Q: What surface is this minibinder meant to cover?

A: A mostly helical face of a pathogenicity island protein from Staphylococcus, with both nonpolar and charged side chains. All structures and binding effects here are computed, and only experiments could confirm them.

Q: The target sequence is: MAITIDNLPVLEKGTNEPPVAYEMREEVSDYELLTRYNSRYISDKIDAVEADIELMYERTYPRLASDEFLQQIYYESFPLETLAIEIIEQKQKLNAFIRKSRKALTLFYTVTKRYTINEQNDIKRYMRSKGTYKPDIIDTLKRELFKASQSERNQRNKISESERTKHIEMKATLLRKQREKERGN

The 66-residue binder starts as: MDDDVRPITSEDIRELLKAAYQLMKELAKDSSASSSGLSGEDLRKIYKDAFRIALDRLLERREDSQ

Folding the sequences together gives this model.
């Protein structure tokens, strides 16, 4: 079956390149290699997201629109429900990212542990330079990592198609329920 | 790809906010036992801490249920 937009591997949220280019080359992108498979990038992203969550907690203070009822104003005059949902969603997204990143780094180690010490050092230099130093081993790594991740990529693509279908069906179901509610349920 | 995460319900949020309010009252009583009382800044910090604790407890219960 020819590659079409519907059967292309779906990359994890956060990639900037279309999947079709990488599928045709059978290579992991530089972007994916420097992010998904880069322990320093992952650690920095975790720290940044945790810092953002900490800032969200600062929004728990009520706005000072009235000072007469300090305890009540603290609790009732601020839309804490929305803030709580936002914080919870971000924490859950962070936990999912950590789980996915652990799997990705384990796969990366499995692929690279067979390389020579010089090759492993070249990869580290590539990572530290954020790709400006690009030794020859990187092309090999991209192809081997693509092959090693093929099962995961295929599963992601199947799940992404399934989620799209479920999302469409869920919206249709919710619209039916909303119409029934408006008819006087 | 995200795992199946149970959606946060309105009941979960109401329980969270109720727990945060009760905890804030307890922490404020402990802090006001000092003779100087509580400033507005102190109350804001107490409420932030209570909210964080209640939210963390909610998430811990949900993970234990999974």
């Amino acid at each position: 079956m020819a590659i079409t937009i519907d059967n292309l591997p779906v990359l994890e949220k956060g990639t900037n390149e279309p999947p079709v280019a990488y599928e045709m080359r059978e290579e992991v992108s530089d972007y994916e290699l420097l992010t998904r498979y880069n322990s320093r990038y992952i650690s920095d992203k975790i720290d940044a997201v945790e810092a953002d969550i900490e800032l969200m907690y600062e929004r728990t203070y009520p706005r000072l629109a009235s000072d007469e009822f300090l305890q009540q104003i603290y609790y009732e005059s601020f839309p804490l429900e929305t803030l709580a949902i936002e914080i919870i969603e971000q924490k859950q997204k962070l936990n999912a990212f950590i789980r996915k990143s652990r799997k990705a780094l384990t796969l990366f180690y499995t692929v690279t542990k067979r390389y020579t010490i010089n090759e492993q050092n070249d990869i580290k230099r590539y990572m530290r330079s954020k790709g400006t130093y690009k030794p020859d081993i990187i092309d090999t790594l991209k192809r081997e990592l693509f092959k090693a991740s093929q099962s995961e990529r295929n599963q992601r693509n199947k799940i992404s198609e399934s989620e799209r279908t479920k999302h469409i069906e869920m919206k249709a179901t919710l619209l039916r329920k909303q119409r029934e509610k408006e008819r006087g349920n | 790809m995200d795992d199946d995460v149970r959606p946060i319900t309105s009941e979960d949020i109401r329980e969270l906010l109720k727990a945060a309010y009760q905890l804030m009252k307890e922490l404020a009583k402990d802090s006001s036992a000092s003779s100087s009382g509580l400033s507005g800044e102190d109350l804001r910090k107490i409420y932030k801490d209570a909210f964080r604790i209640a939210l963390d407890r909610l998430l811990e219960r949900r993970e234990d249920s999974q």

Taking that as the first parent sequence, what does M24Q/Y47F do to the binder?

A: The pair is computed to be favorable and is carried forward. The starting design cannot be placed reliably on the target, whereas F47 in helix 2 now rests against target T60 and L80. Q24 in helix 1 makes no lasting contact. Losing the hydroxyl may suit that partly nonpolar patch, but neither replacement is tested alone.

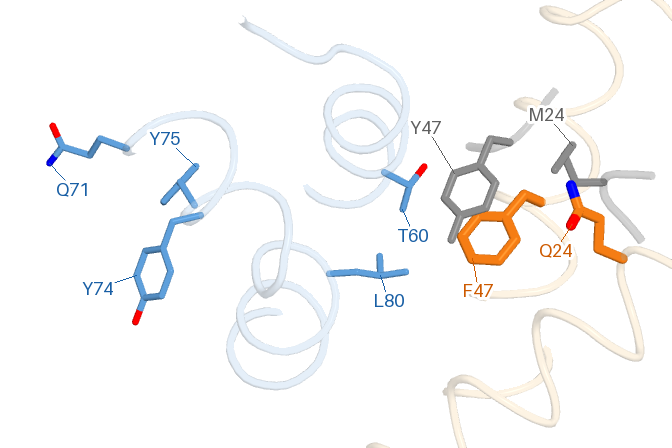
M24Q/Y47F with target T60, Y75 and L80; old side chains are gray, new ones orange and target residues blue. These views use one predicted model apiece and draw its polar contacts as dashes; the text follows the consensus of the predictions, so the two can differ.

Q: What about R62L, late in helix 2?

A: This replacement is computed to be favorable and joins the parent sequence. The arginine has no steady partner, while leucine grazes target I88 and Q92. The binder shifts, bringing its L58 against target I88 and its E63 into a salt bridge with target R99, so the benefit may be largely indirect.

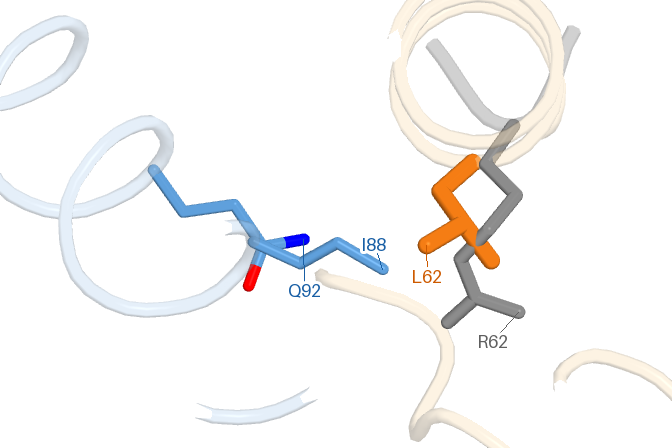
R62L near target I88 and Q92, with the old binder laid onto the new pose.

Q: And S10E in helix 1?

A: It is computed to be neutral and is not kept. Neither side chain engages the target consistently.

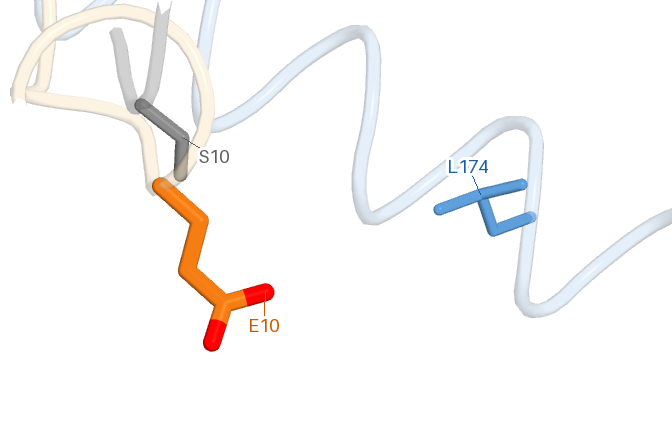
S10E shown with target L174.

Q: How does D3E/L17F/F47I/R52D fare?

A: This variant is computed to be strongly unfavorable and is dropped. In the parent sequence, L17 in helix 1 contacts target L80 and E81, F47 contacts target T60, Y61 and L80, and R52 in helix 2 pairs with target E54. Loop residue D3 has no regular partner. The variant has no reliable placement, so disturbed packing and repulsion from target E54 are only possible causes.

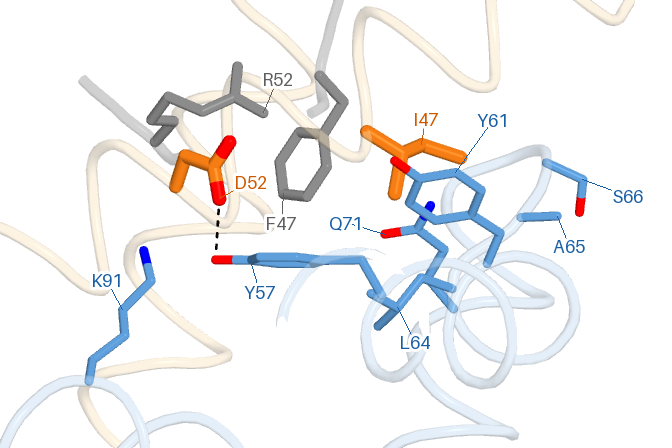
F47I/R52D with target Y57, Y61 and L64.

Q: What happens with L43Q/R44H in helix 2?

A: Together they are computed to be favorable, and both are kept. Like the arginine, H44 lies against target Y61, but it adds hydrogen bonds to that residue's backbone and to target T60. Position 43 stays out of steady contact. The new bonds are a plausible cause, though not an isolated one.

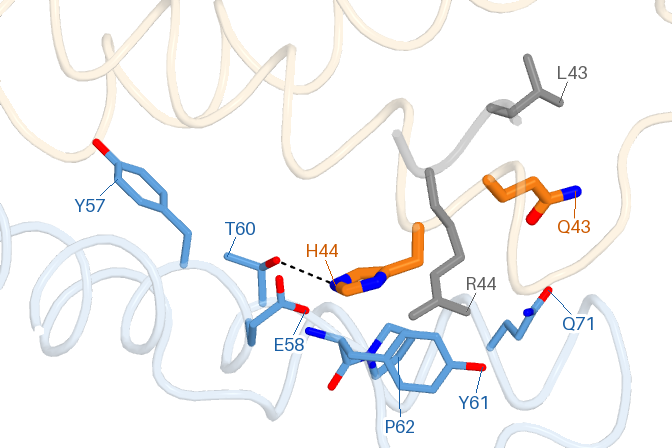
L43Q/R44H with target T60 and Y61.

Q: What does V5M/L59A do?

A: It is computed to be strongly unfavorable, so the parent sequence stands. L59 in helix 2 sits against target K91 and Q92, contacts that alanine loses. The binder shifts, and its I13 leaves target I85. Closer contact between loop residue M5 and target Q92, with new packing on target A84 and I88, apparently cannot compensate.

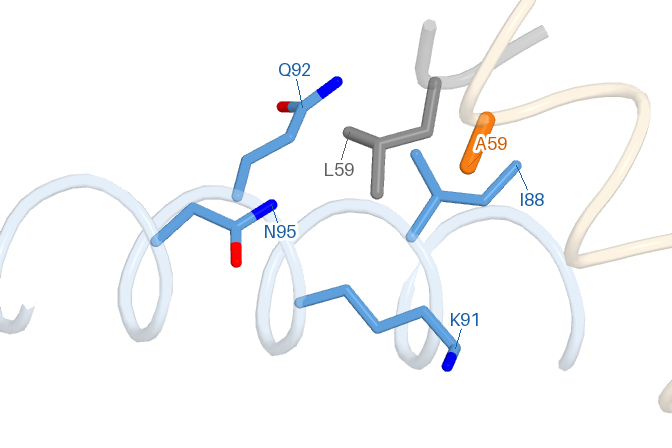
L59A with target I88, K91 and Q92.

Q: And R6V/L55I/L58V/L59V?

A: This variant is computed to be favorable and becomes the parent sequence. In helix 2, I55 keeps target I87 and K91 while trading I88 for Y57. V58 stays on target I88, and V59 keeps target K91 while trading Q92 for I88.

In the opening loop, V6 gains a backbone hydrogen bond to target Q92, where arginine has no stable contact. Binder D4 now meets target A96 and K100, and binder V5 meets target K93. Either the anchored loop or the repacked helix could explain the gain.

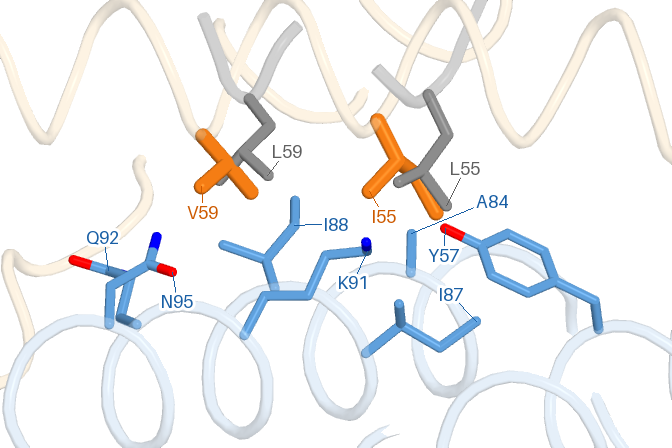
L55I/L59V with target Y57, I87, I88 and K91.

Q: What comes of D2N/D3P/S31K/E41D?

A: The set is computed to be neutral and is left behind. In the loop, N2 still skims target K93, while P3 gives up both a salt bridge to target K166 and a like-charge approach to target E163, changes that may cancel. D41 in helix 2 gains a hydrogen bond to target Y61, and position 31 in helix 1 remains unengaged.

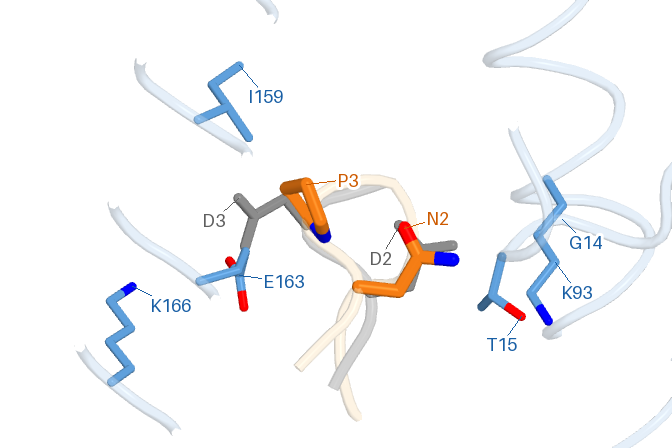
D2N/D3P with target K93, E163 and K166.

Q: How about D2E/K48M/F51Y/R52G?

A: Its effect is computed to be neutral, and it is not adopted. Helix 2 loses the salt bridges from K48 to target E58 and from R52 to target E54, and position 2 loses its faint contacts. Y51 stays against target Y57 and A84 and hydrogen bonds to the backbone of target L80 and A84. Those bonds may offset the losses, or the bridges may contribute little.

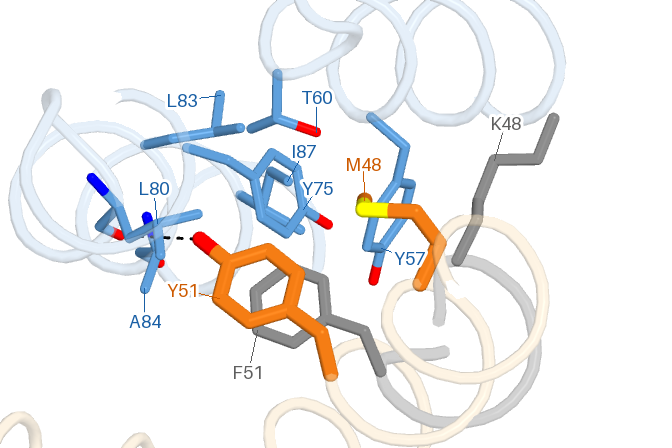
K48M/F51Y with target Y57, T60, L80 and A84.

Q: What about L17I/Y21R/L27M/R52K?

A: This combination is computed to be neutral, leaving the parent sequence unchanged. I17 and K52 preserve the old contacts, as conservative replacements often do. In helix 1, R21 newly reaches target Y75, F78 and L80, and M27 brushes target Y61. Binder H44 and F51 lose some packing, perhaps balancing those additions.

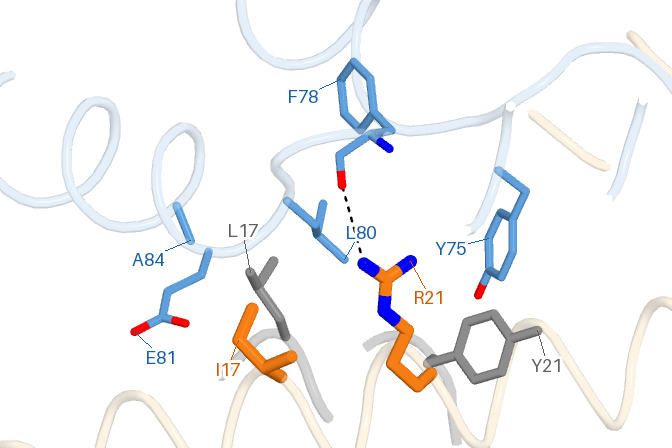
L17I/Y21R with target Y75, F78 and L80, with the old binder laid onto the new pose.

Q: And I8V/L17I?

A: The pair is computed to be neutral and is set aside. Loop position 8 goes from skimming target I85 and I88 to resting on I88. I17 still covers target L80 and E81, so either aliphatic shape seems adequate.

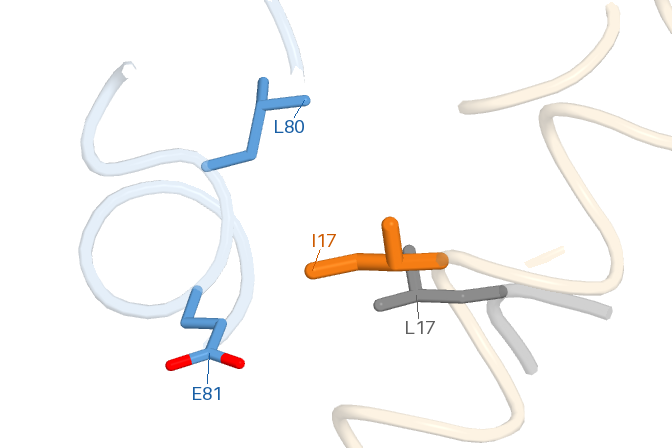
L17I with target L80 and E81.

Q: What does F51M do alone?

A: It is computed to be neutral, and phenylalanine stays. The ring spans target Y57, T60, L83 and A84, whereas methionine retains only Y57. Binder K48 and I55 gain packing on target E58 and I88, respectively, which may compensate.

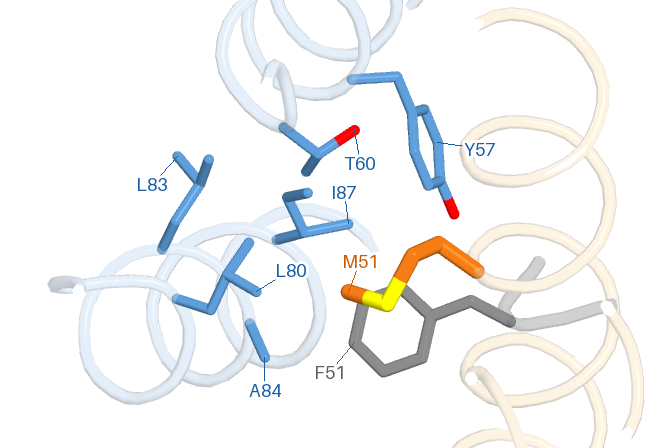
F51M with target Y57, T60, L83 and A84.

Q: How does I13V/G37E compare?

A: This variant is computed to be neutral and is not retained. In helix 1, the smaller valine still reaches target E81 and I85. Loop position 37 has no lasting contact either way.

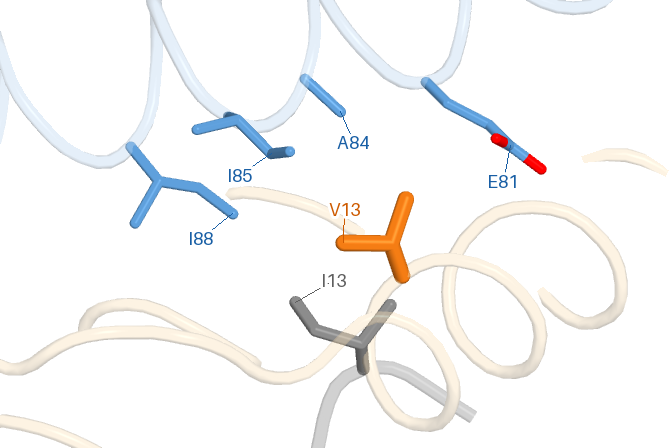
I13V with target E81 and I85.

Q: And I13V/R52E?

A: That pairing is also computed to be neutral and is not kept. V13 again preserves the contacts. E52 swaps a salt bridge with target E54 for a like-charge approach, yet still lies against target Y57, suggesting that the bridge is dispensable.

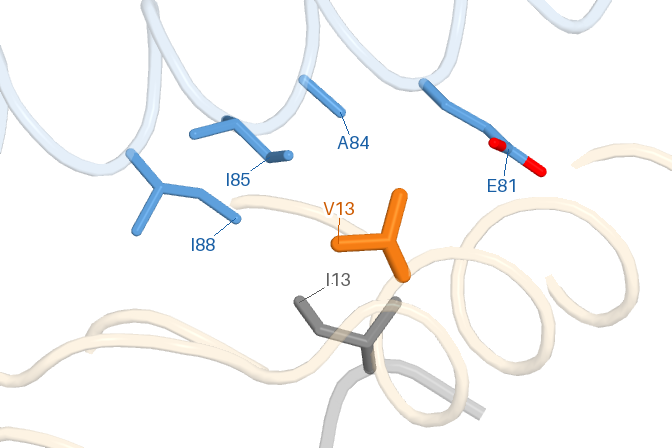
I13V with target E81, A84, I85 and I88.

Q: What follows from V6I/I13V/G40P/F51M?

A: The outcome is computed to be neutral, so the parent sequence remains. I6 keeps the backbone bond to target Q92, and V13 keeps its packing. In helix 2, position 40 moves its light touch from target L64 and S66 to Y61. M51 holds target Y57 and T60 but loses L83 and A84, again with no evident cost.

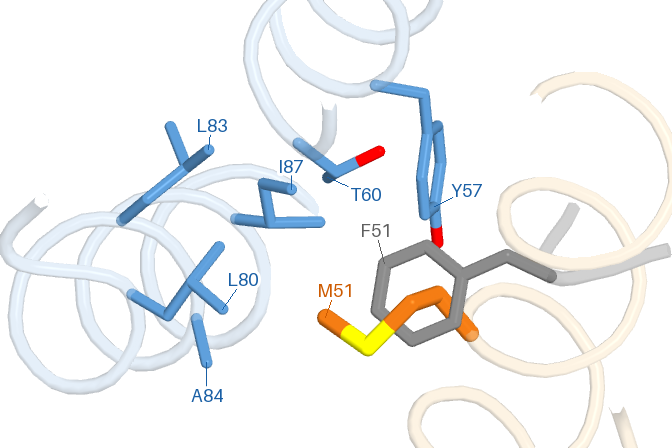
F51M with target Y57, T60 and L83.

Q: What about F51A/I55K?

A: This variant is computed to be strongly unfavorable and is discarded. Binder F51 and I55 together cover target Y57, T60, L83, A84, I87 and K91, and without them no dependable binding arrangement is predicted. Alanine probably leaves a gap while lysine brings positive charge to a nonpolar patch beside target K91, but their effects cannot be separated.

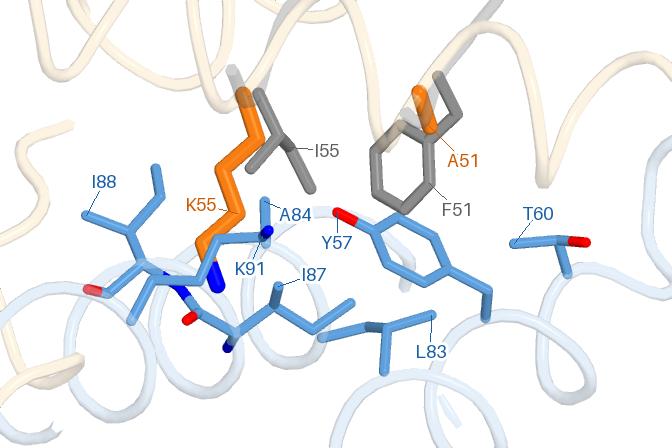
F51A/I55K with target Y57, I87 and K91, with the variant laid onto the earlier design's pose.

Q: How does L62E fare?

A: It is computed to be unfavorable, so leucine stays. Glutamate still grazes target Q92 but loses the light contact with target I88, and binder H44 loses packing on target T60. Since arginine also does worse than leucine, this position may prefer a nonpolar side chain to either charge.

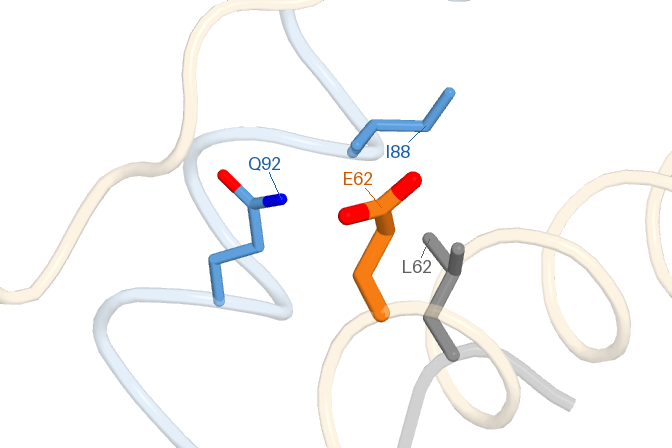
L62E with target I88 and Q92.

Q: And V6I/V58L?

A: These replacements are computed to be neutral and are not carried forward. I6 keeps the backbone bond to target Q92 and adds packing there, while L58 meets target I88 as valine does. The extra bulk seems merely tolerated.

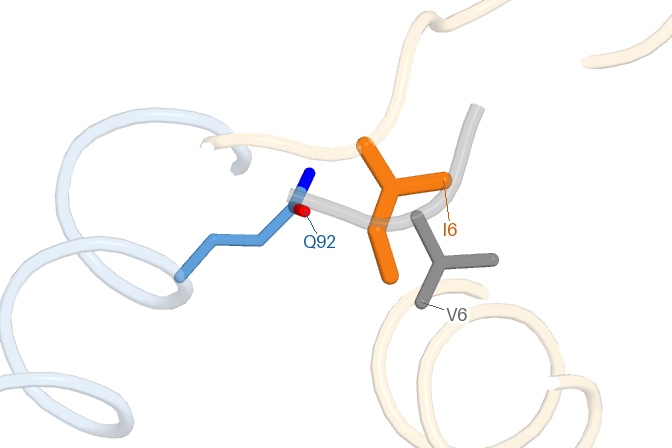
V6I with target Q92.

Q: Which design is best overall?

A: The one carrying R6V/M24Q/L43Q/R44H/Y47F/L55I/L58V/L59V/R62L. It is computed to be strongly favorable relative to the start, with a confidently predicted interface.

Its sequence is: MDDDVVPITSEDIRELLKAAYQLQKELAKDSSASSSGLSGEDQHKIFKDAFRIAIDRVVERLEDSQ

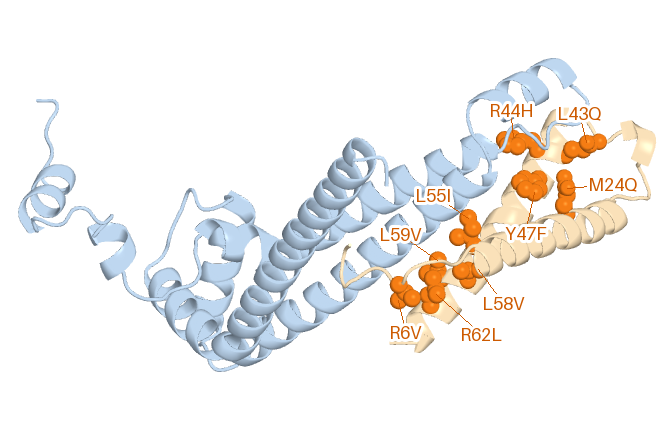
The final complex, with the target pale blue, the binder pale orange and side chains that differ from the start as orange spheres.

Q: What does this target want from a binder?

A: The predictions favor a nonpolar face on helix 2: F47 against target T60 and L80, F51 and I55 around target Y57, A84 and I87, and valine or leucine at 58 and 59 near target I88 and K91. Methionine also serves at 51. Binder H44 supplies hydrogen bonding to target T60 at one end, with leucine favored at 62 at the other. Aliphatic side chains at binder 13 and 17 cover target L80, E81 and I85, while the backbone at binder 6 bonds to target Q92.

The predictions argue against charge at binder 62. From combined replacements only, they also caution against alanine at 51 or 59, lysine at 55, and reshaping 17 and 47 together. Preserving nonpolar packing appears to matter more than keeping the salt bridges from binder 3, 48 and 52.